Client: The target is a cyclophilin-like domain-containing protein: MTTREIKNGTKINMHFGSTVIPGILNDSEPARELISRLPFTIHASRYEFDVCGVMEKPLSFTDEDLIPGWKNGDIDFTTRGDYFTILFDNEENCYGEFVNLGVIDCEPSTMDSLNGSFDILIELA

The starting antibody Fv is: VH: EVQLQESGPSLVKPSQTLSLTCSVTGDVDKLHKWSWIRKFPGNKLEYMGYINNADNTLYHPSLKSRISITRDTSKNQYYLQLNSVTTEDTATYYCASDYLDVWGAGTTVTVSS VL: DIVLTQSPATLSVTPGDSVSLSCRASQSVLQSLHWYQQKSHESPRLLIKYATQSLSGIPSRFSGSGSGTDFTLSINSVETEDFGMYFCQQDRIRAITFGGGTKLEIK

In silico complex, binder last:
Amino acid sequence: MTTREIKNGTKINMHFGSTVIPGILNDSEPARELISRLPFTIHASRYEFDVCGVMEKPLSFTDEDLIPGWKNGDIDFTTRGDYFTILFDNEENCYGEFVNLGVIDCEPSTMDSLNGSFDILIELA
Amino acid sequence: EVQLQESGPSLVKPSQTLSLTCSVTGDVDKLHKWSWIRKFPGNKLEYMGYINNADNTLYHPSLKSRISITRDTSKNQYYLQLNSVTTEDTATYYCASDYLDVWGAGTTVTVSS
Amino acid sequence: DIVLTQSPATLSVTPGDSVSLSCRASQSVLQSLHWYQQKSHESPRLLIKYATQSLSGIPSRFSGSGSGTDFTLSINSVETEDFGMYFCQQDRIRAITFGGGTKLEIK
């Protein structure tokens, strides 16, 4: 499976303990807002199709930022519940609306080794 | 303040297309998404899908082959079409705003020969 | 799909009683669980959003609790206007689903 392509994005590293997951953020206004907050830490847990946690300070967005569904590897913000999420499976049966912030810069299957809960440090690469 | 009102036929024959209209009044420019939900006999609710202000649609997987949601922004109207209906599509149909916080009054549709 | 199972199916009470209505999700929905009331001949009314957040104009006797898979709607001192159907609804990442409902009726 291929991840979403991003041209001229901002490279980040997401630290799941000793495991580092690289990512690329796009240039949307919500992504720029996230970039302005780096470095920061978010508490998140592994679920069947994503790693997901509540953002204490939600991102601003407009209708143009919303996309239906996801591609595996997406780094997204959900406007219902204010979730930061990395969606890495089940794109063929996806549902919902998301603000795409970027994509992981590795195979989505790399996320299969991450289990339980994490305080994820996110920083510029 | 926003008000929603469903309209359309109360009786549709099997195999026909069910067509409903949601008319929206009030402060419509601040709303972003319009949903259709139906309630079957026996009080089971089913989310059917939405259309947003960018004309993106999302449909419940079980309805994906038969459903179409469209809009006419000049009239502030949102339309549901459900093709090839059967008696199992008999329900009260609702439209609702954004995150299902404002609902219309509902319109009951019976599918019967 | 995420299945929401509400219990009991029917709850018969006298006005003034305090009650709890249960909603259990087949998978975690985090805090994305909402409660609706539907009285006879009315459309659904949103009571509680995001598990615990009350809406303006909803009587304080209604409160919500829980997260993940187990959620409760509590009604402290039921009033006669509270009789009707109560539904839970989730919208985390899968198709939006509703519970089967709990009927609150006079004993």
């Amino acid at each position: 499976m291929t991840t979403r392509e991003i041209k001229n994005g901002t490279k980040i590293n997401m630290h799941f303990g000793s495991t580092v997951i690289p990512g690329i953020l796009n240039d949307s206004e919500p992504a720029r807002e996230l970039i302005s907050r780096l470095p920061f830490t978010i508490h998140a847990s592994r679920y069947e199709f994503d790693v997901c946690g509540v953002m204490e300070k939600p991102l601003s967005f407009t209708d143009e930022d919303l996309i239906p569904g996801w591609k595996n590897g997406d780094i997204d913000f959900t406007t219902r519940g204010d979730y930061f999420t990395i969606l890495f499976d089940n794109e063929e049966n996806c549902y919902g609306e998301f603000v795409n912030l970027g994509v992981i810069d590795c195979e989505p299957s790399t996320m299969d080794s991450l289990n339980g809960s994490f305080d994820i440090l996110i920083e510029l690469a | 303040e926003v008000q929603l009102q469903e309209s359309g036929p109360s009786l549709v024959k099997p195999s026909q297309t069910l067509s409903l209209t949601c008319s929206v009044t009030g402060d419509v420019d601040k709303l972003h998404k319009w949903s259709w939900i139906r309630k079957f006999p026996g009080n089971k609710l089913e989310y059917m899908g939405y259309i947003n202000n960018a004309d993106n649609t999302l449909y419940h997987p079980s309805l994906k082959s038969r459903i179409s949601i469209t809009r006419d922004t000049s009239k502030n109207q949102y339309y549901l079409q459900l093709n090839s209906v059967t008696t199992e599509d008999t329900a009260t149909y609702y439209c609702a705003s954004d995150y299902l916080d404002v609902w219309g009054a509902g319109t009951t549709v019976t599918v019967s020969s | 799909d995420i299945v929401l199972t509400q219990s009991p199916a029917t709850l018969s009470v006298t006005p003034g009683d305090s009650v709890s209505l249960s909603c259990r999700a087949s998978q975690s929905v985090l805090q994305s669980l909402h409660w609706y009331q539907q009285k006879s001949h009315e459309s659904p009314r949103l009571l509680i959003k995001y598990a615990t957040q009350s809406l303006s104009g909803i009587p304080s006797r209604f409160s919500g609790s829980g997260s993940g898979t187990d959620f409760t709607l509590s009604i402290n001192s039921v009033e006669t206007e509270d009789f009707g159907m109560y539904f839970c609804q989730q919208d985390r990442i899968r198709a939006i689903t509703f519970g089967g409902g709990t009927k609150l009726e006079i004993k």

Consultant: All structures and effects on binding here are computed by a model, not measured.

Client: Numbering sequentially along each chain, the first trial is VH N52E. What does it do?

Consultant: VH Asn52 only grazes the target's Glu97. The mutation is expected to hurt a great deal, and the model cannot place the variant with confidence. A likely cause is the new negative charge near Glu97, on a patch that also holds the acidic Asp63. The starting sequence remains the working design.

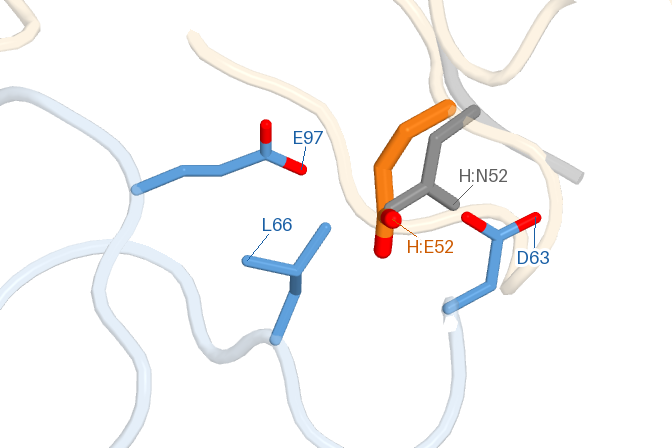
VH N52E laid onto the earlier pose near target Asp63, Leu66 and Glu97, with the old side chain gray, the new one orange and target residues blue. Here and below, any dashes link polar atoms that lie close in one sampled model; the text follows the consensus of the predictions, so the two can differ.

Client: What about VL S32I?

Consultant: VL Ser32 hydrogen-bonds to target Tyr83 through both backbone and side chain. Predicted binding is about unchanged, so serine stays. Isoleucine packs against Tyr83 instead, and VL Ile93 gains contact with target Phe49, while VL Leu30 and Gln31 each give up an interaction. The gains and losses may simply cancel.

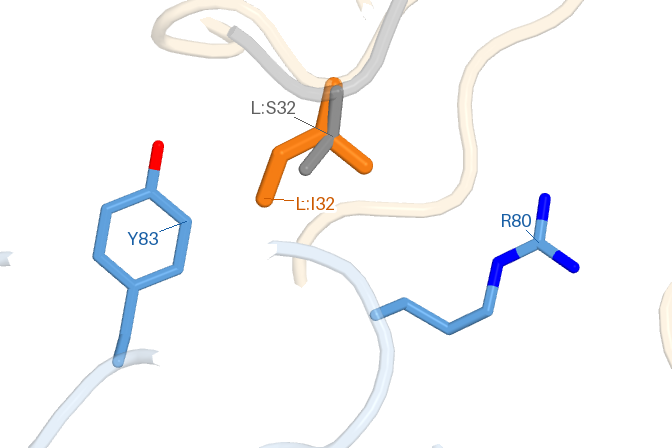
VL S32I beside target Arg80 and Tyr83.

Client: And VL S28W?

Consultant: VL Ser28 rests against target Tyr47. With tryptophan, the design is less likely to bind, by the model, and no reliable pose emerges. An aromatic neighbor can suit a tyrosine, but this large ring may not fit where serine sits.

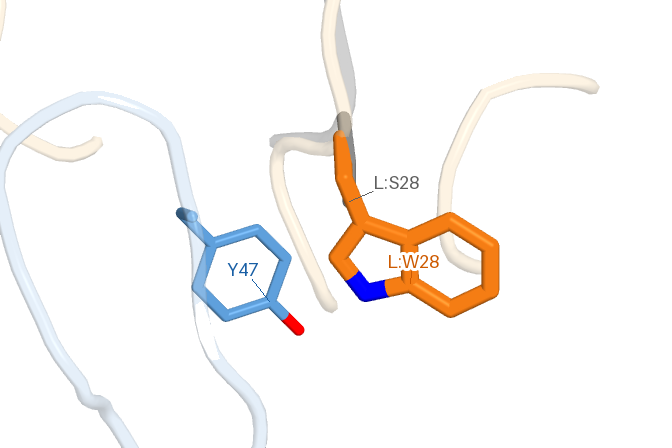
VL S28W beside target Tyr47.

Client: How does VL Q31W fare?

Consultant: VL Gln31 lies against target Tyr83 and hydrogen-bonds to it through the backbone. The variant is expected to be a weaker binder, and its placement is uncertain. Tryptophan could in principle keep a backbone bond, so its bulk may be pushing the loop out of position.

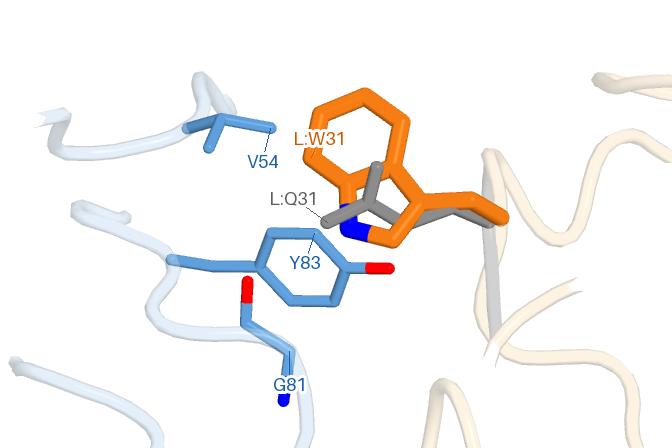
VL Q31W laid onto the earlier pose near target Val54, Gly81 and Tyr83.

Client: What happens with VH H32R/N56F together with VL A95P?

Consultant: VH His32 touches and hydrogen-bonds to target Asp63, VH Asn56 brushes target Pro68, and VL Ala95 sits against target Tyr95. This combination is expected to hurt badly, and it yields no trustworthy pose. Arginine might disturb the fit at Asp63, or proline might bend the VL loop, but the effects cannot be separated.

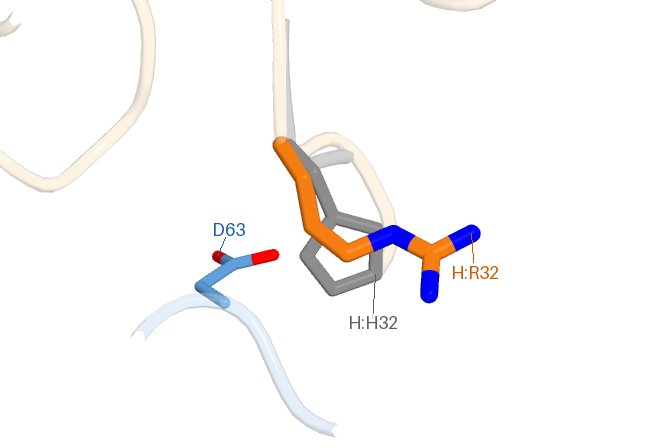
VH H32R laid onto the earlier pose near target Asp63.

Client: What does VL D91S do?

Consultant: VL Asp91 forms a salt bridge with target Arg80. Serine makes binding less likely, by the model, and leaves the pose unresolved. Removing the negative partner for that arginine is a plausible cause, so aspartate stays.

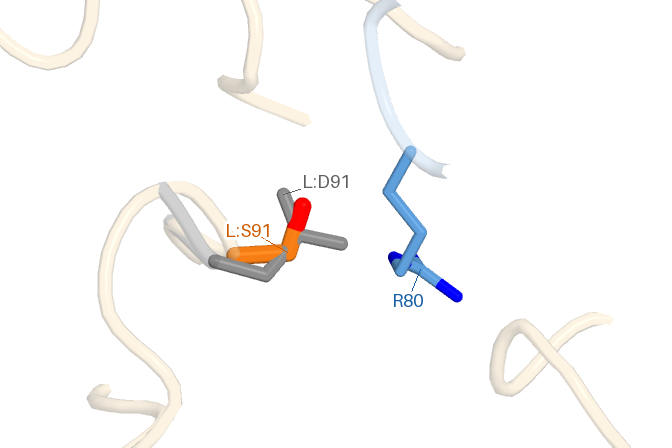
VL D91S laid onto the earlier pose near target Arg80.

Client: And VH Y50K?

Consultant: VH Tyr50 makes only glancing contact with target Pro68, Gly96 and Glu97. A weaker binder is expected, with no dependable pose. Lysine might seem a match for Glu97, and the contacts do not explain the loss. Perhaps the ring helps support the antibody's own binding surface.

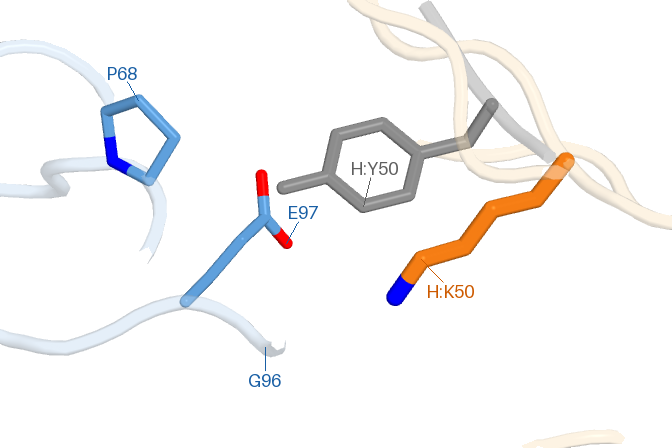
VH Y50K near target Pro68, Gly96 and Glu97.

Client: What about VL I96P?

Consultant: VL Ile96 scarcely reaches target Tyr95. The mutation is expected to help, and it enters the working design. Proline now packs against Tyr95. Its compact ring suits an aromatic face, and its restricted backbone may hold CDR-L3 in a useful shape.

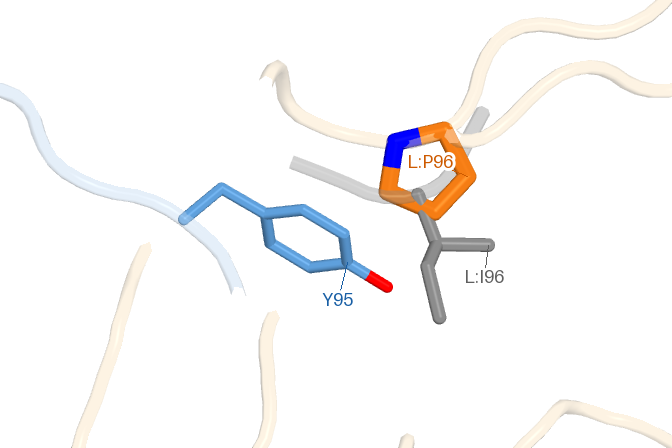
VL I96P beside target Tyr95.

Client: How does VL L30I compare with that?

Consultant: VL Leu30 nestles against target Tyr47, Cys52 and Tyr83. This variant is expected to be a stronger binder and becomes the working design. Isoleucine keeps the same partners, while neighboring VL Gln31 gains a hydrogen bond to the backbone of target Gly81. Branching closer to the backbone may settle the loop while preserving the hydrophobic fit.

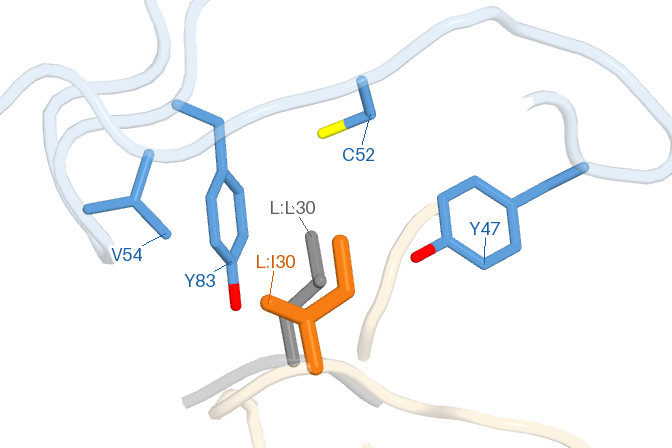
VL L30I among target Tyr47, Cys52, Val54 and Tyr83.

Client: What follows from VL I30F/D91Y/R94K?

Consultant: VL Ile30 occupies that same hydrophobic patch, and VL Asp91 at this stage just skims target Tyr95. VL Arg94 forms a salt bridge with target Glu48 and lies against Phe49. By the model, the variant is far less likely to bind, and it has no convincing pose. The added rings may crowd the interface, and lysine lacks arginine's flat charged group, but no single mutation can be blamed.

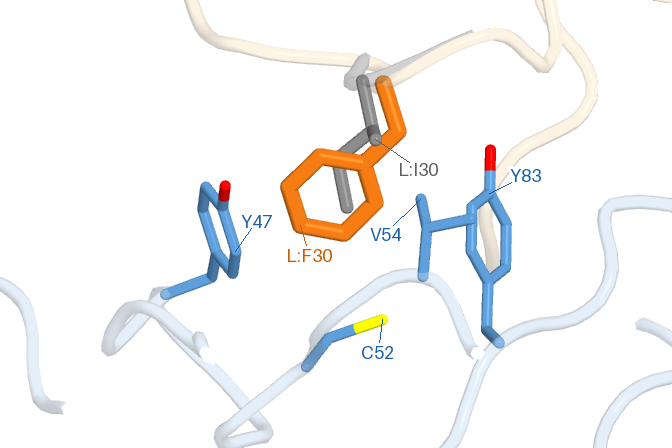
VL I30F laid onto the earlier pose near target Tyr47, Cys52, Val54 and Tyr83.

Client: What about VH Y99Q?

Consultant: In the working design, VH Tyr99 contacts target Arg80, Tyr95 and Gly96, and hydrogen-bonds to the backbone and side chain of Glu97. Replacing it is expected to help, so glutamine is carried forward. Of those contacts, only the one with Arg80 survives. VH His32 regains its contact and hydrogen bond with target Asp63, while VL Tyr50 and Ile93 each lose an interaction. The contacts do not readily explain the gain, though a slimmer side chain may let the Fv seat more comfortably.

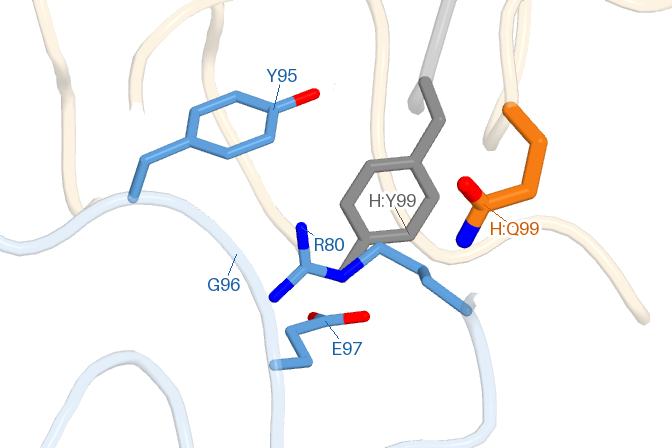
VH Y99Q near target Arg80, Tyr95, Gly96 and Glu97.

Client: And VH L58K?

Consultant: VH Leu58 leans on target Tyr95. The model expects essentially no difference in binding, and leucine is retained. Lysine only brushes target Cys94 and Tyr95, while VL Ala95 picks up contact with that tyrosine, perhaps making up for the loss.

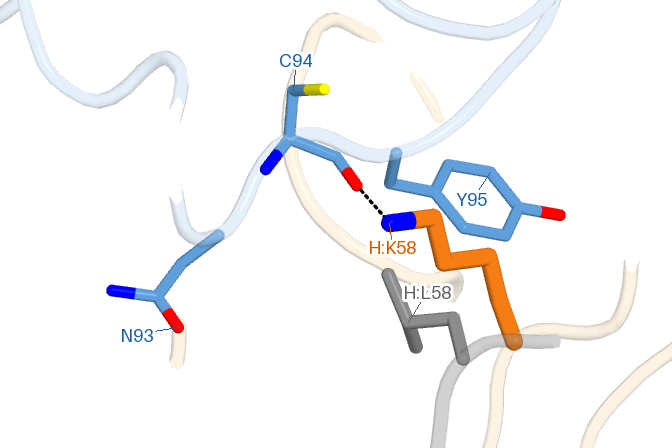
VH L58K near target Asn93, Cys94 and Tyr95.

Client: What does VL R94F do?

Consultant: VL Arg94 still pairs with target Glu48 and rests on Phe49. Phenylalanine is expected to give a much weaker binder. It contacts target Tyr95 instead, and the salt bridge disappears. VL Arg92 also loses its packing against target Tyr47 and Tyr83, and VH Tyr47 loses touch with target Tyr95. This suggests that Arg94 both matches a charge and positions the surrounding loop.

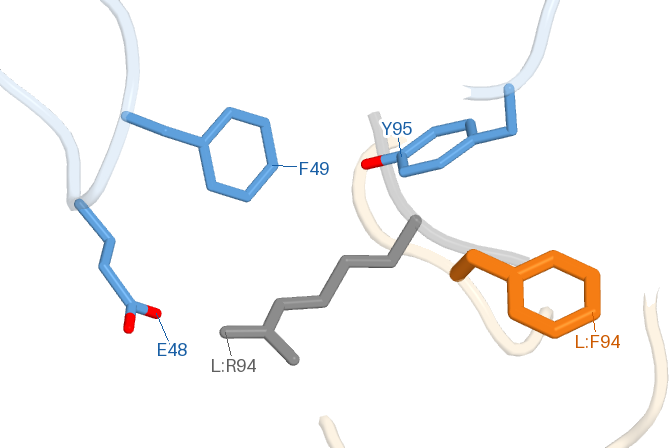
VL R94F near target Glu48, Phe49 and Tyr95.

Client: How about VH L31V/A54K/N56Y?

Consultant: VH Leu31 and Ala54 have no consistent contact with the target, while VH Asn56 now lies against target Pro68. Together the mutations are expected to help, and all three join the working design. Val31 still makes no lasting contact. Lys54 hydrogen-bonds to the backbone of target Asp63 and Leu66, and Tyr56 packs against Pro68. A long, positive side chain suits backbone carbonyls in an acidic region, and aromatic rings pair well with proline. Either could contribute, but neither is tested alone.

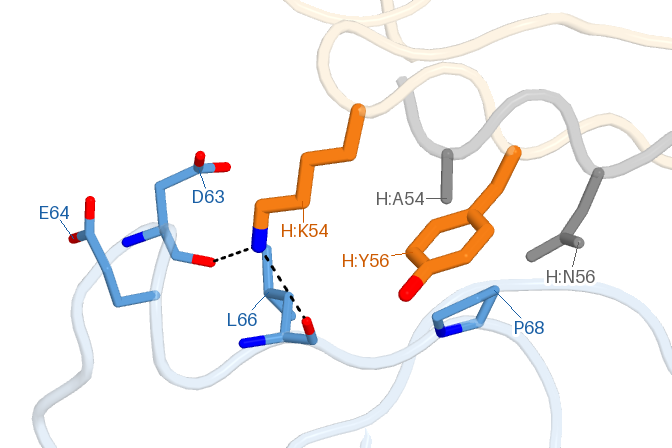
VH A54K/N56Y near target Asp63, Glu64, Leu66 and Pro68.

Client: What happens with VL P96L?

Consultant: VL Pro96 sits against target Tyr95. Leucine is expected to hurt severely, so proline stays. Leucine still touches Tyr95, but VH Tyr50 no longer does. Hydrogen bonds to the target backbone also vanish, from VH Lys54 to Leu66 and from VL Ser32 to Arg80. Since proline outdoes both isoleucine and leucine, its shape or rigidity probably matters more than hydrophobic contact alone.

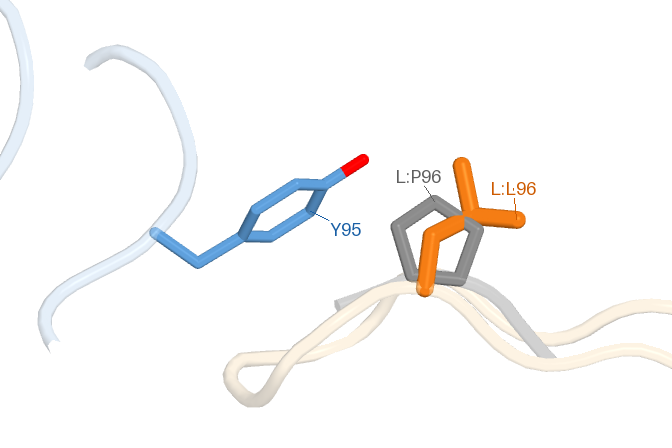
VL P96L beside target Tyr95.

Client: And VL S28N/S32R/Y50A?

Consultant: VL Ser28 touches target Tyr47. VL Ser32 hydrogen-bonds to target Tyr83 and the Arg80 backbone, and VL Tyr50 covers target Arg80 and Gly81. Binding becomes much less likely, by the model. Asn28 keeps its contact, but Ala50 no longer holds onto the target. Arg32 retains the bond to the Arg80 backbone, yet loses those to Tyr83 and brings its positive charge close to Arg80's. VL Gln31 and Arg92 lose backbone hydrogen bonds, although VH Tyr50 gains a bond to target Gly96. Repulsion and lost packing are both plausible causes.

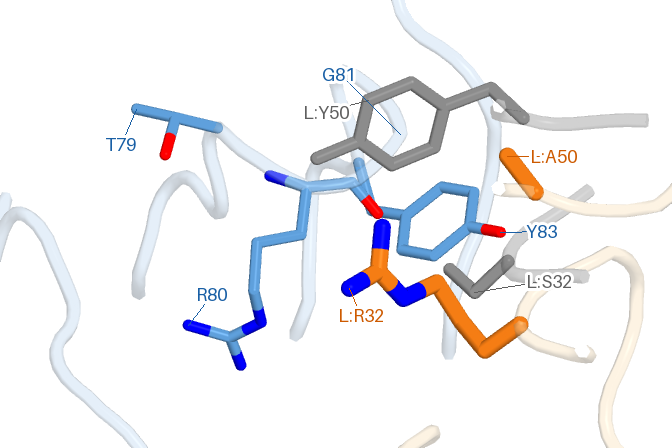
VL S32R/Y50A near target Thr79, Arg80, Gly81 and Tyr83.

Client: What about VH Y50T with VL Y50W/R92I?

Consultant: VH Tyr50 now packs against target Tyr95, and VL Tyr50 against Arg80 and Gly81. VL Arg92 lies along target Tyr47 and Tyr83, forms a salt bridge with Asp50, and bonds to Arg80 through its backbone. The variant is expected to be a far weaker binder. VH Thr50 loses contact, while VL Trp50 keeps its partners. VL Ile92 preserves the packing but neither polar interaction. Some contacts form elsewhere, but VL Ile30 slips off target Tyr47 and Cys52, and VH Lys33 comes close to the like-charged target Arg80. The missing salt bridge may contribute, though this trial cannot isolate it.

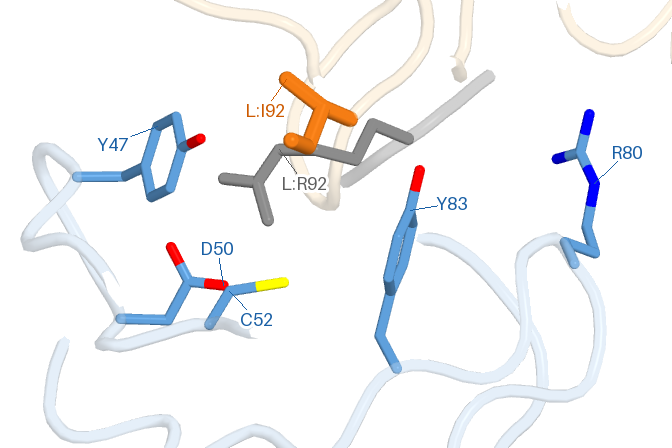
VL R92I among target Tyr47, Asp50, Cys52, Arg80 and Tyr83.

Client: Which design comes out best overall?

Consultant: The one carrying VH L31V/A54K/N56Y/Y99Q and VL L30I/I96P. It is expected to be a much stronger binder than the start, and its modelled interface is confident.

Its sequence is: VH: EVQLQESGPSLVKPSQTLSLTCSVTGDVDKVHKWSWIRKFPGNKLEYMGYINNKDYTLYHPSLKSRISITRDTSKNQYYLQLNSVTTEDTATYYCASDQLDVWGAGTTVTVSS VL: DIVLTQSPATLSVTPGDSVSLSCRASQSVIQSLHWYQQKSHESPRLLIKYATQSLSGIPSRFSGSGSGTDFTLSINSVETEDFGMYFCQQDRIRAPTFGGGTKLEIK

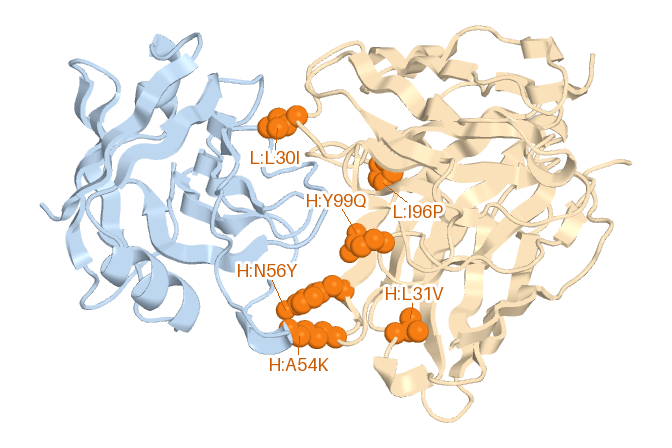
The whole final complex, with the target pale blue, the binder pale orange and side chains that differ from the start as orange spheres.

Client: So what does this target want from a binder?

Consultant: The predictions favor a close fit to its aromatic surface, with matched charges alongside. CDR-L3 carries much of this: VL Arg92 and Arg94 pair with target Asp50 and Glu48, and VL Ile93 packs against target Phe49, Asp50, Trp70 and Leu87. Proline is preferred at VL 96, joining VH Tyr50 and Leu58 around target Tyr95. Aspartate fares better than serine at VL 91, although its early salt bridge is absent from the final model.

In CDR-L1, the model favors a small residue at VL 28, isoleucine at 30 and glutamine at 31, against the patch formed by target Tyr47, Cys52 and Tyr83. Serine and isoleucine do about equally well at VL 32.

On VH, it favors neutral Asn52 beside target Glu97 and the smaller glutamine over tyrosine at 99. Lys54 and Tyr56 extend the contact along target Asp63 to Pro68, though they are supported only as a group with Val31.

The predictions argue against tryptophan at VL 28 or 31, leucine at VL 96, phenylalanine in place of VL Arg94, glutamate at VH 52 and lysine at VH 50. More tentatively, they discourage placing a positive charge next to target Arg80 or removing the arginine that pairs with target Asp50.